The target was a Roadblock/LAMTOR2 domain-containing protein from Gammaproteobacteria.

Target sequence: MTESFNQVFSDIESKLKHVKVLNLTTADGFPLFTQCIDGFDIETDKLSAVTSSLTALSKAAAKQLLTSQFESTCIETDKGLLYMIQTNYQDKQCILSMLSGDKPNLAQIRYFMNKLAKYIETATLSADK

Starting minibinder sequence: DLKKDFFRIAIKFLKNARKNGYSKSAIDAHKEVAKVVVKAYKDVLKDDEEKSLNKELLDLIKQ

In silico complex, binder last:
Amino acid sequence: MTESFNQVFSDIESKLKHVKVLNLTTADGFPLFTQCIDGFDIETDKLSAVTSSLTALSKAAAKQLLTSQFESTCIETDKGLLYMIQTNYQDKQCILSMLSGDKPNLAQIRYFMNKLAKYIETATLSADK
Amino acid sequence: DLKKDFFRIAIKFLKNARKNGYSKSAIDAHKEVAKVVVKAYKDVLKDDEEKSLNKELLDLIKQ
């Protein structure tokens, strides 16, 4: 069963306030799917490049400093939050990321992003609306 | 060695983006990450490999 990425975005937006962008990118930085709220302007290729490279750097830091397996990275700013988590899509390593606006609930974001990451591992996604 | 890992990662992503014809926006984003890595470590390069990685990354940024 194919599900549109727009439907995936709509579902998580209904469960989390202030979700602005959802993105799925290969580990080497190729954008696969992106959905934004209406009127939000983001450079998809830039988002994919940034999330993939920051995740690789974070993984190296986790290995070197904690001798541990990387799970997620969160960047908090005065205007919102960027959350990045690893997943697989069609057996390829990917980064699932979300931009959230003002006053994010990190615990809820982590919970739903973990569930979505697991769903994506067995999903077939489309860019159709 | 985290320092060398960061140089290698930055080099890898910038080279990959150019080789695979990723957009100018993606390449520019990788350049910005590369510049941060160079700035973080340029004054603490110890061995010849670190210096070589820094030189390679600087050359890639300038392309």

All structures and changes in binding described here were predicted by a computational model, and none was measured.

The first design, p.Phe13His, was expected to be a weaker binder than the starting sequence, which served as the template. In the binder's first helix, Phe13 had rested against the target's Asp28, Ser52, Ser53 and Ala56. With histidine, the complex could not be modelled reliably. A smaller, more polar ring probably covered this patch less well.

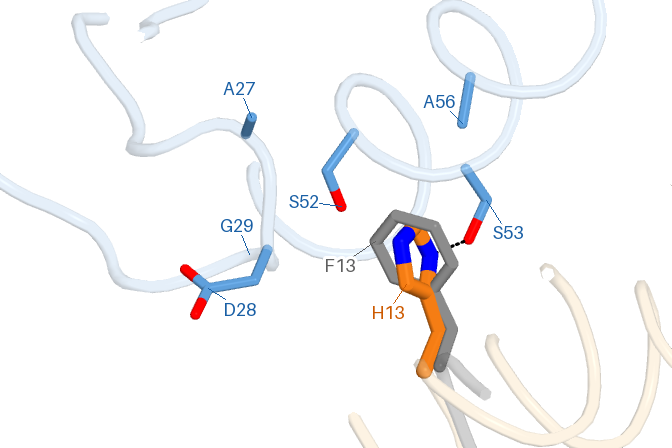
The p.Phe13His site with target Asp28, Ser52, Ser53 and Ala56, showing the old side chain in gray, the new one in orange and target residues in blue. In every panel, a dashed line is a polar contact in that particular model; the text counts only contacts that most of the models share.

With p.Phe6Leu, a much weaker binder was expected. Phe6, also in the first helix, had lain against target Leu57 and Ala60, and the leucine design had no dependable placement. Both side chains are hydrophobic, so the loss suggested that the size or flat shape of the ring mattered too.

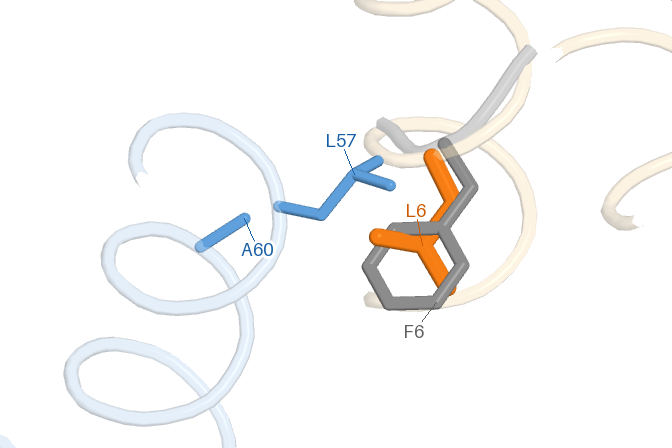
The p.Phe6Leu mutation beside target Leu57 and Ala60.

The mutation p.Leu2Asn was also expected to give a far weaker binder. Near the start of the first helix, Leu2 had met target Ala60 and Gln64. Asparagine is similar in size but polar, and losing the nonpolar contact may explain why the binding position became uncertain.

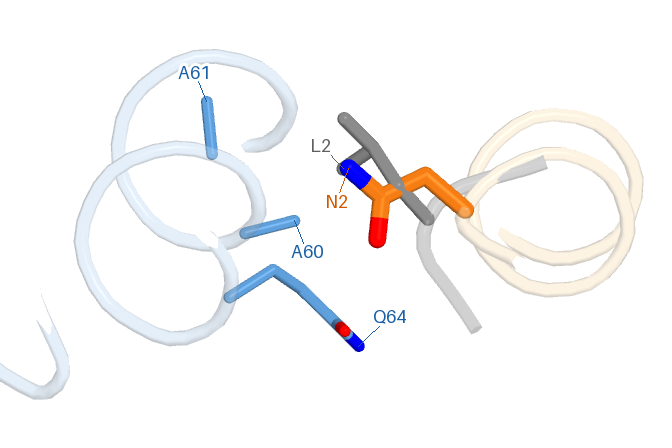
The p.Leu2Asn mutation near target Ala60, Ala61 and Gln64.

Next came p.Asp5Lys/p.Ala26Lys, predicted to be a much weaker binder. Binder Asp5 had hydrogen-bonded to target Gln64, while Ala26, in the second helix, had sat against target Asp45. No convincing complex emerged, although a lysine near Asp45 might look attractive. Crowding at position 26 or charge reversal at position 5 could have been responsible.

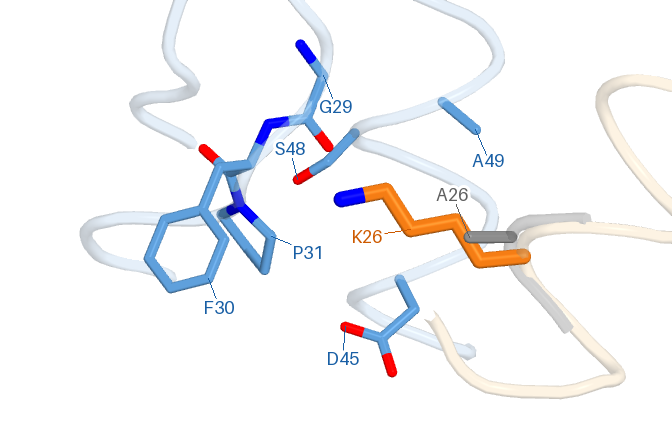
The p.Ala26Lys mutation, laid onto the template's pose, near target Phe30, Asp45, Ser48 and Ala49.

For p.Asp1Asn/p.Phe13Asn, the expectation was again a far weaker binder. The binder's terminal Asp1 had only grazed target Gln64, whereas Phe13 had lain across the patch from Asp28 to Ala56. The model could not settle on a binding mode. Given the histidine result, removal of the ring was the likelier cause.

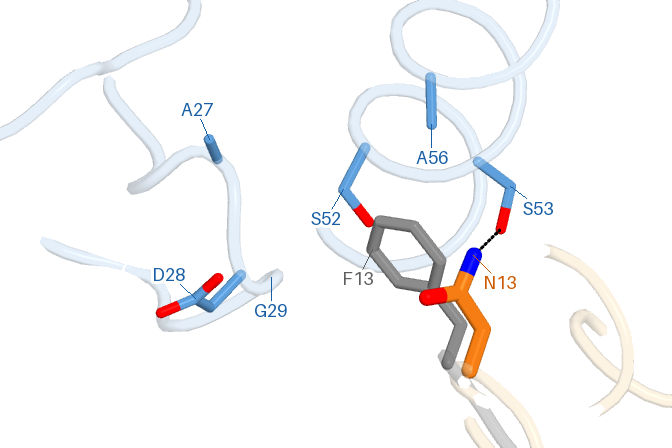
The p.Phe13Asn mutation among target Asp28, Ser52, Ser53 and Ala56.

The p.Asp5Tyr/p.Tyr22Asn design was expected to be a much weaker binder. Tyr22, in the loop between the binder's first two helices, had hydrogen-bonded to target Asp28 and leaned on Gly29 and Phe30. Asparagine lacks that reach and aromatic surface, but Asp5, the partner of target Gln64, was replaced as well. The resulting complex was too uncertain to separate the effects.

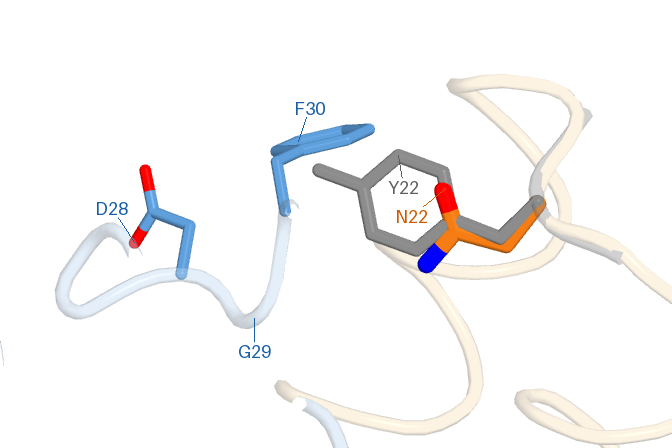
The p.Tyr22Asn mutation facing target Asp28, Gly29 and Phe30.

A far weaker binder was predicted for p.Phe13Val, and its placement was unreliable. Valine kept the position hydrophobic, but was presumably too short to span target Asp28, Ser52, Ser53 and Ala56 as phenylalanine had. Its branching next to the backbone also suits helices poorly.

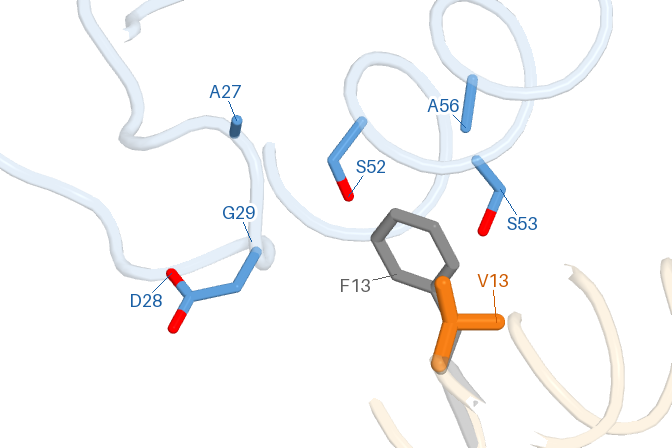
The p.Phe13Val mutation with target Asp28, Ser52, Ser53 and Ala56.

Combining p.Phe6Met/p.Asn16Thr gave what was expected to be a weaker binder. Met6 still reached target Leu57 but lost Ala60. Further along the first helix, Asn16 had hydrogen-bonded to the backbone of target Asp28, which Thr16 merely brushed. The binder's Asp1 gained a backbone hydrogen bond to Gln64 and its Leu2 reached Leu65, apparently without making up the difference.

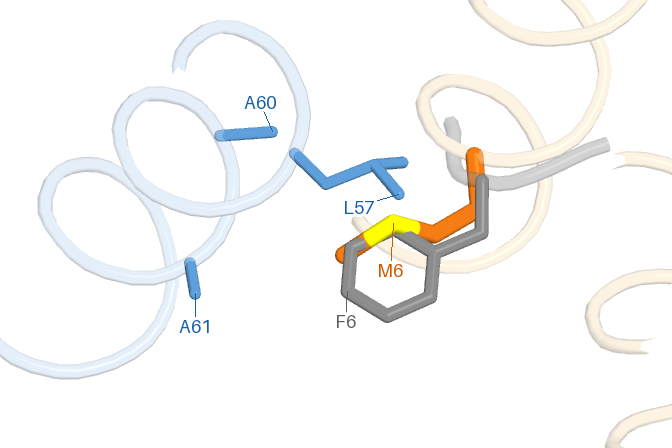
The p.Phe6Met mutation next to target Leu57, Ala60 and Ala61.

The design p.Phe6Trp/p.Asn20Lys was expected to be a stronger binder, and became the template. Trp6 gave up target Ala60 but stayed against Leu57 and hydrogen-bonded to its backbone, which tryptophan's ring NH allows and phenylalanine cannot do. At position 20 of the first helix, asparagine had had no lasting partner, whereas lysine formed a salt bridge with target Asp28. Nearby, the binder's Tyr22 shifted from Gly29 toward Asp28, and its Asn16 lost the bond to the Asp28 backbone. Either mutation, or both, could have supplied the gain.

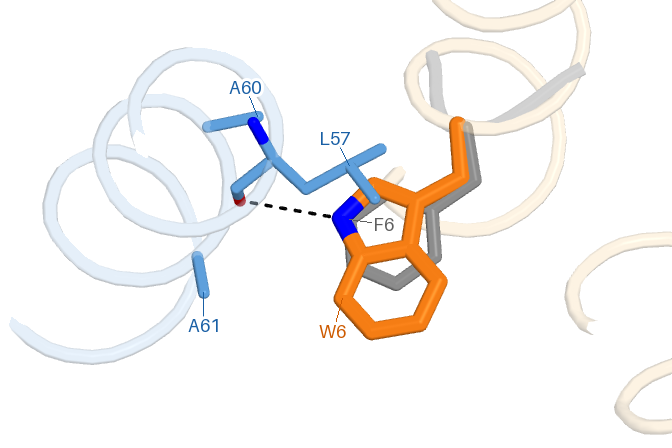
The p.Phe6Trp mutation alongside target Leu57, Ala60 and Ala61.

Against this template, p.Tyr22Glu/p.His30Val was predicted to be a much weaker binder. Tyr22 had hydrogen-bonded to target Asp28 and rested on it and Phe30, while His30, in the second helix, had contacted target Ala49. No trustworthy arrangement was found. Glutamate would bring a negative charge close to Asp28, a plausible penalty, though valine may have contributed.

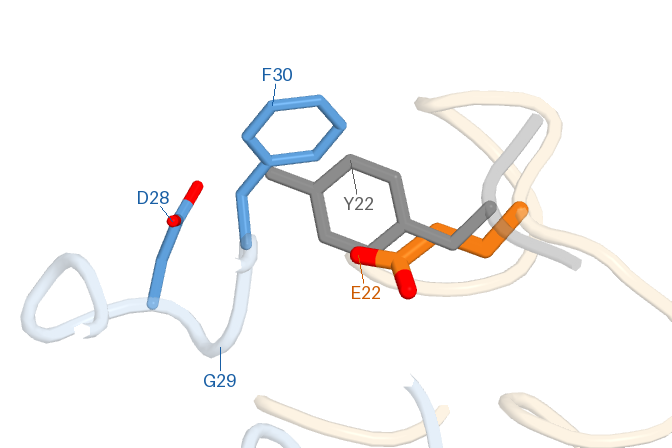
The p.Tyr22Glu mutation, overlaid on the template's pose, with target Asp28, Gly29 and Phe30.

With p.Asn16Phe/p.Ala29Asn, the expected result was a far weaker binder. Asn16 had still been hydrogen-bonding to target Asp28, which a phenylalanine side chain cannot do. Ala29, in the second helix, had sat against target Lys46, where asparagine might have lacked room. The complex was too poorly defined to tell which mattered more.

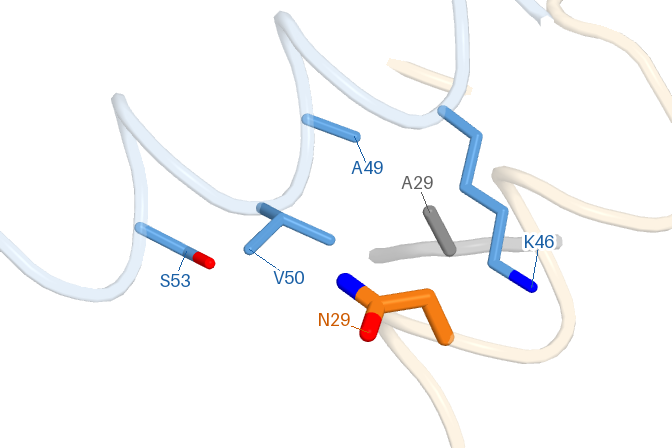
The p.Ala29Asn mutation near target Lys46, Ala49, Val50 and Ser53.

On its own, p.Ala29Gly was expected to make a stronger binder, and it was carried forward. Gly29 only skimmed target Lys46, Ala49 and Val50, but its neighbours gained: binder Ala26 settled against Asp45, and Val33 against Val50. Binder Leu2 also reached Leu65, while Ser23 lost some contact with Asp45. Glycine usually destabilizes a helix, so the inference was that removing the methyl group let the second helix sit closer to the target.

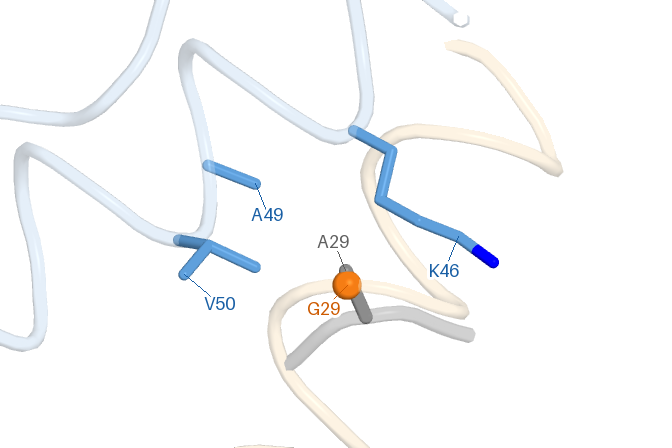
The p.Ala29Gly mutation opposite target Lys46, Ala49 and Val50.

The pair p.Gly29Met/p.Glu32Trp was expected to yield a much weaker binder. Gly29 had lain lightly against target Lys46, Ala49 and Val50, and Glu32, a turn further along, had had no regular partner. With both enlarged, the binder could not be placed with any certainty. This fitted a shortage of room at position 29, without ruling out an effect of tryptophan.

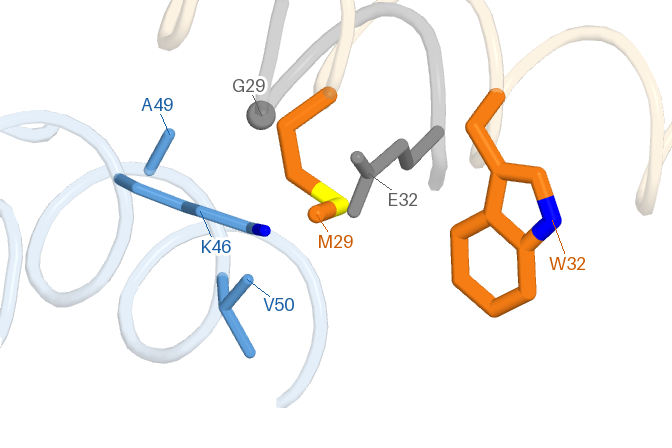
The p.Gly29Met/p.Glu32Trp mutations with target Lys46, Ala49 and Val50.

A stronger binder was expected from p.Asp1Asn/p.Glu32Asp, which became the new template. Asp32 formed a salt bridge with target Lys46 that glutamate had not held, perhaps because the shorter, less flexible side chain positioned the same charge better. Asn1 only grazed target Gln64, losing the backbone hydrogen bond Asp1 had made. The contacts thus pointed to Asp32, although neither mutation was tested alone.

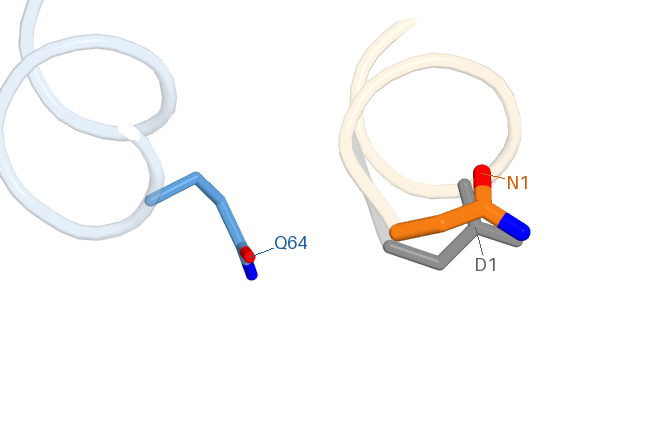
The p.Asp1Asn mutation beside target Gln64.

The design carrying p.Trp6Phe/p.Ala26Arg was predicted to be a far weaker binder, and no reliable complex was obtained. Restoring phenylalanine removed the donor for the hydrogen bond to the backbone of target Leu57, but the starting design had docked with that residue. Suspicion therefore fell more on arginine, which, like lysine earlier, may have been too large for Ala26's place against target Asp45.

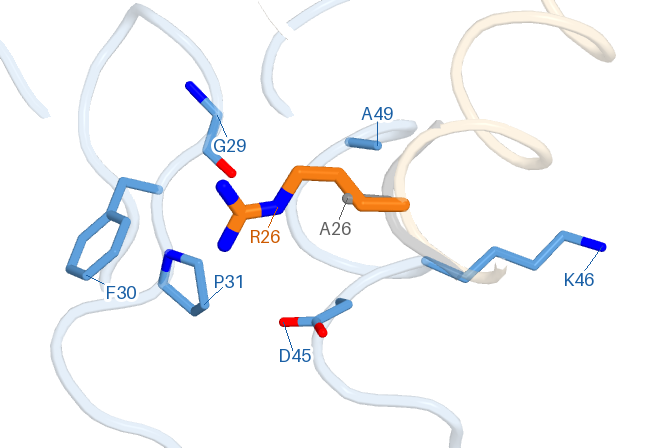
The p.Ala26Arg mutation among target Phe30, Asp45, Lys46 and Ala49.

For p.Phe13His/p.Asn16Gln, a weaker binder was expected. His13 hydrogen-bonded to target Ser53, as did binder His30, but phenylalanine's broad contact with Asp28, Ser52, Ser53 and Ala56 was gone. The longer Gln16 hardly met target Asp28, to which asparagine had hydrogen-bonded. The new polar contacts seemed not to repay these losses.

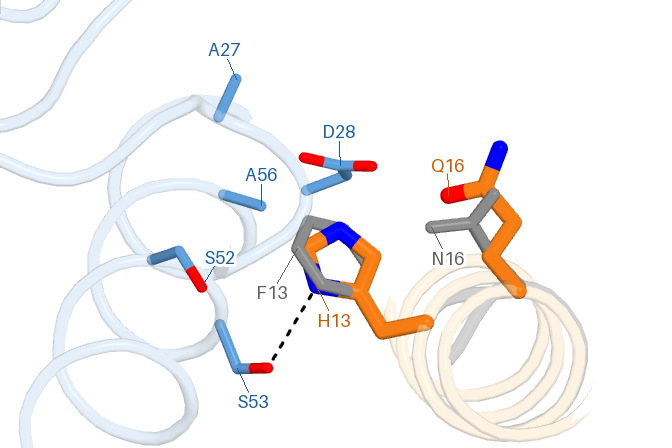
The p.Phe13His/p.Asn16Gln mutations near target Asp28, Ser52, Ser53 and Ala56.

The mutations p.Trp6Glu/p.His30Ile were expected to produce a much weaker binder. Glu6 still touched target Leu57 and Ile30 still touched Ala49, but the hydrogen bond to the Leu57 backbone disappeared. Binder Tyr22 also lost its close fit against Asp28, and Val33 its contact with Ser53. Exchanging a large ring for a charge beside leucine was probably costly, though isoleucine's share was unknown.

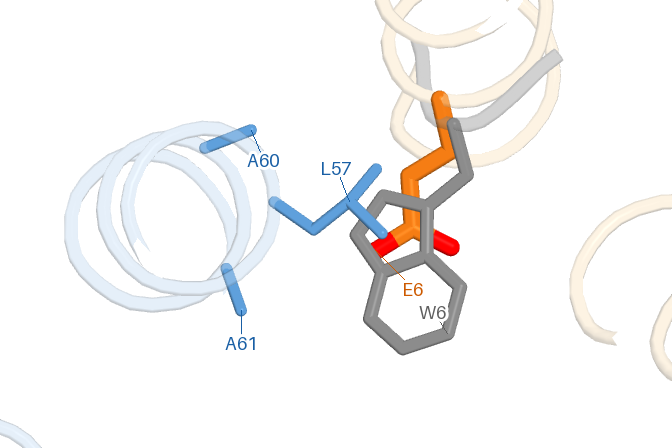
The p.Trp6Glu mutation facing target Leu57, Ala60 and Ala61.

The single mutation p.His30Asn was predicted to give a weaker binder. His30 had rested on target Ala49, whereas Asn30 made only glancing contact with Ala49 and Ser53. Histidine's ring probably filled this space better than the smaller amide.

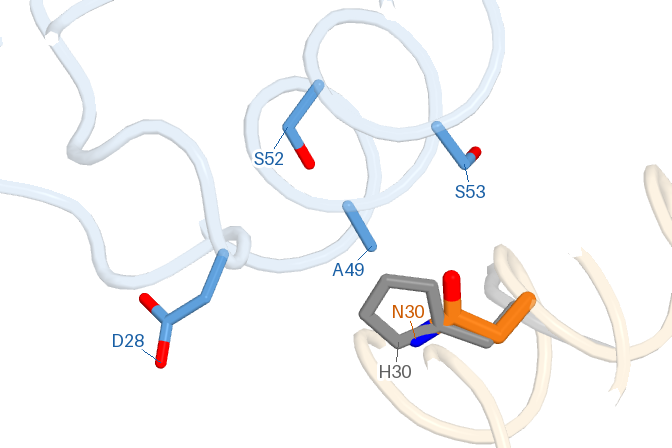
The p.His30Asn mutation with target Asp28, Ala49, Ser52 and Ser53.

With p.Phe13Trp/p.Tyr22Phe, the design was expected to be a weaker binder. Trp13 hydrogen-bonded to the backbone of target Ala27 and kept Asp28, Ser53 and Ala56, but lost Ser52. Phe22 lay against target Asp28, Gly29 and Phe30, yet had no hydroxyl to bond with Asp28. That missing bond or a poorer fit of the larger ring at position 13 could have explained the decline.

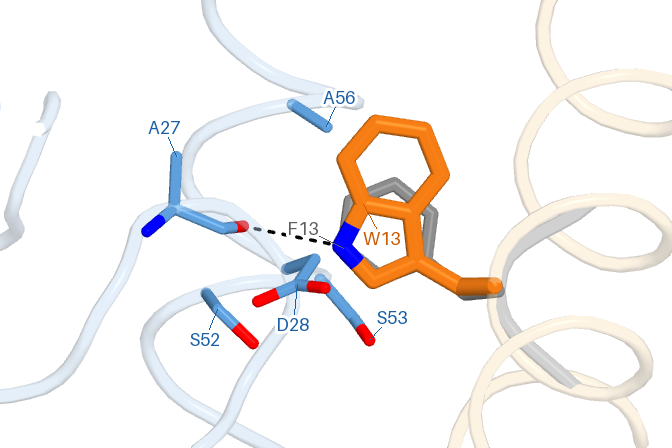
The p.Phe13Trp mutation near target Ala27, Asp28, Ser52, Ser53 and Ala56.

The best design overall carried p.Asp1Asn/p.Phe6Trp/p.Asn20Lys/p.Ala29Gly/p.Glu32Asp. It was expected to be a much stronger binder than the starting design, and its interface was modelled with confidence.

Final sequence: NLKKDWFRIAIKFLKNARKKGYSKSAIDGHKDVAKVVVKAYKDVLKDDEEKSLNKELLDLIKQ

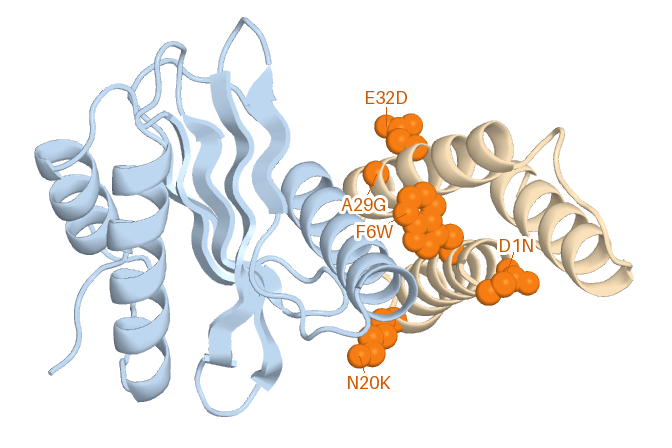
The whole final complex, with the target in pale blue, the binder in pale orange and side chains that differ from the start as orange spheres.

Taken together, the predictions favored a first helix that laid nonpolar side chains along the target's surface from Ser52 to Leu65. That meant binder Leu2 against Ala60, Ala61, Gln64 and Leu65, a large aromatic at position 6 against Leu57, and Phe13 across Asp28, Ser52, Ser53 and Ala56. The best design had tryptophan at position 6, and no replacement for Phe13 produced a design as good as its template. Binder Ile9, Val33 and Val37 added nonpolar contact but were never varied.

Around this core, the predictions favored matched polar partners: binder Asn16, Lys20 and Tyr22 for target Asp28, Asp32 for Lys46, and Asp5 for Gln64. The untested Ser23 and Ser25 bonded to target Asp45 and Glu43. In the second helix, the preference was for small residues, Ala26 and Gly29, with His30 against target Ala49. The changes to avoid were smaller or more polar side chains at positions 2, 6 and 13, bulk at 26 and 29, and loss of the hydrogen bonds to Asp28, although the evidence against bulk and for those bonds came only from paired mutations.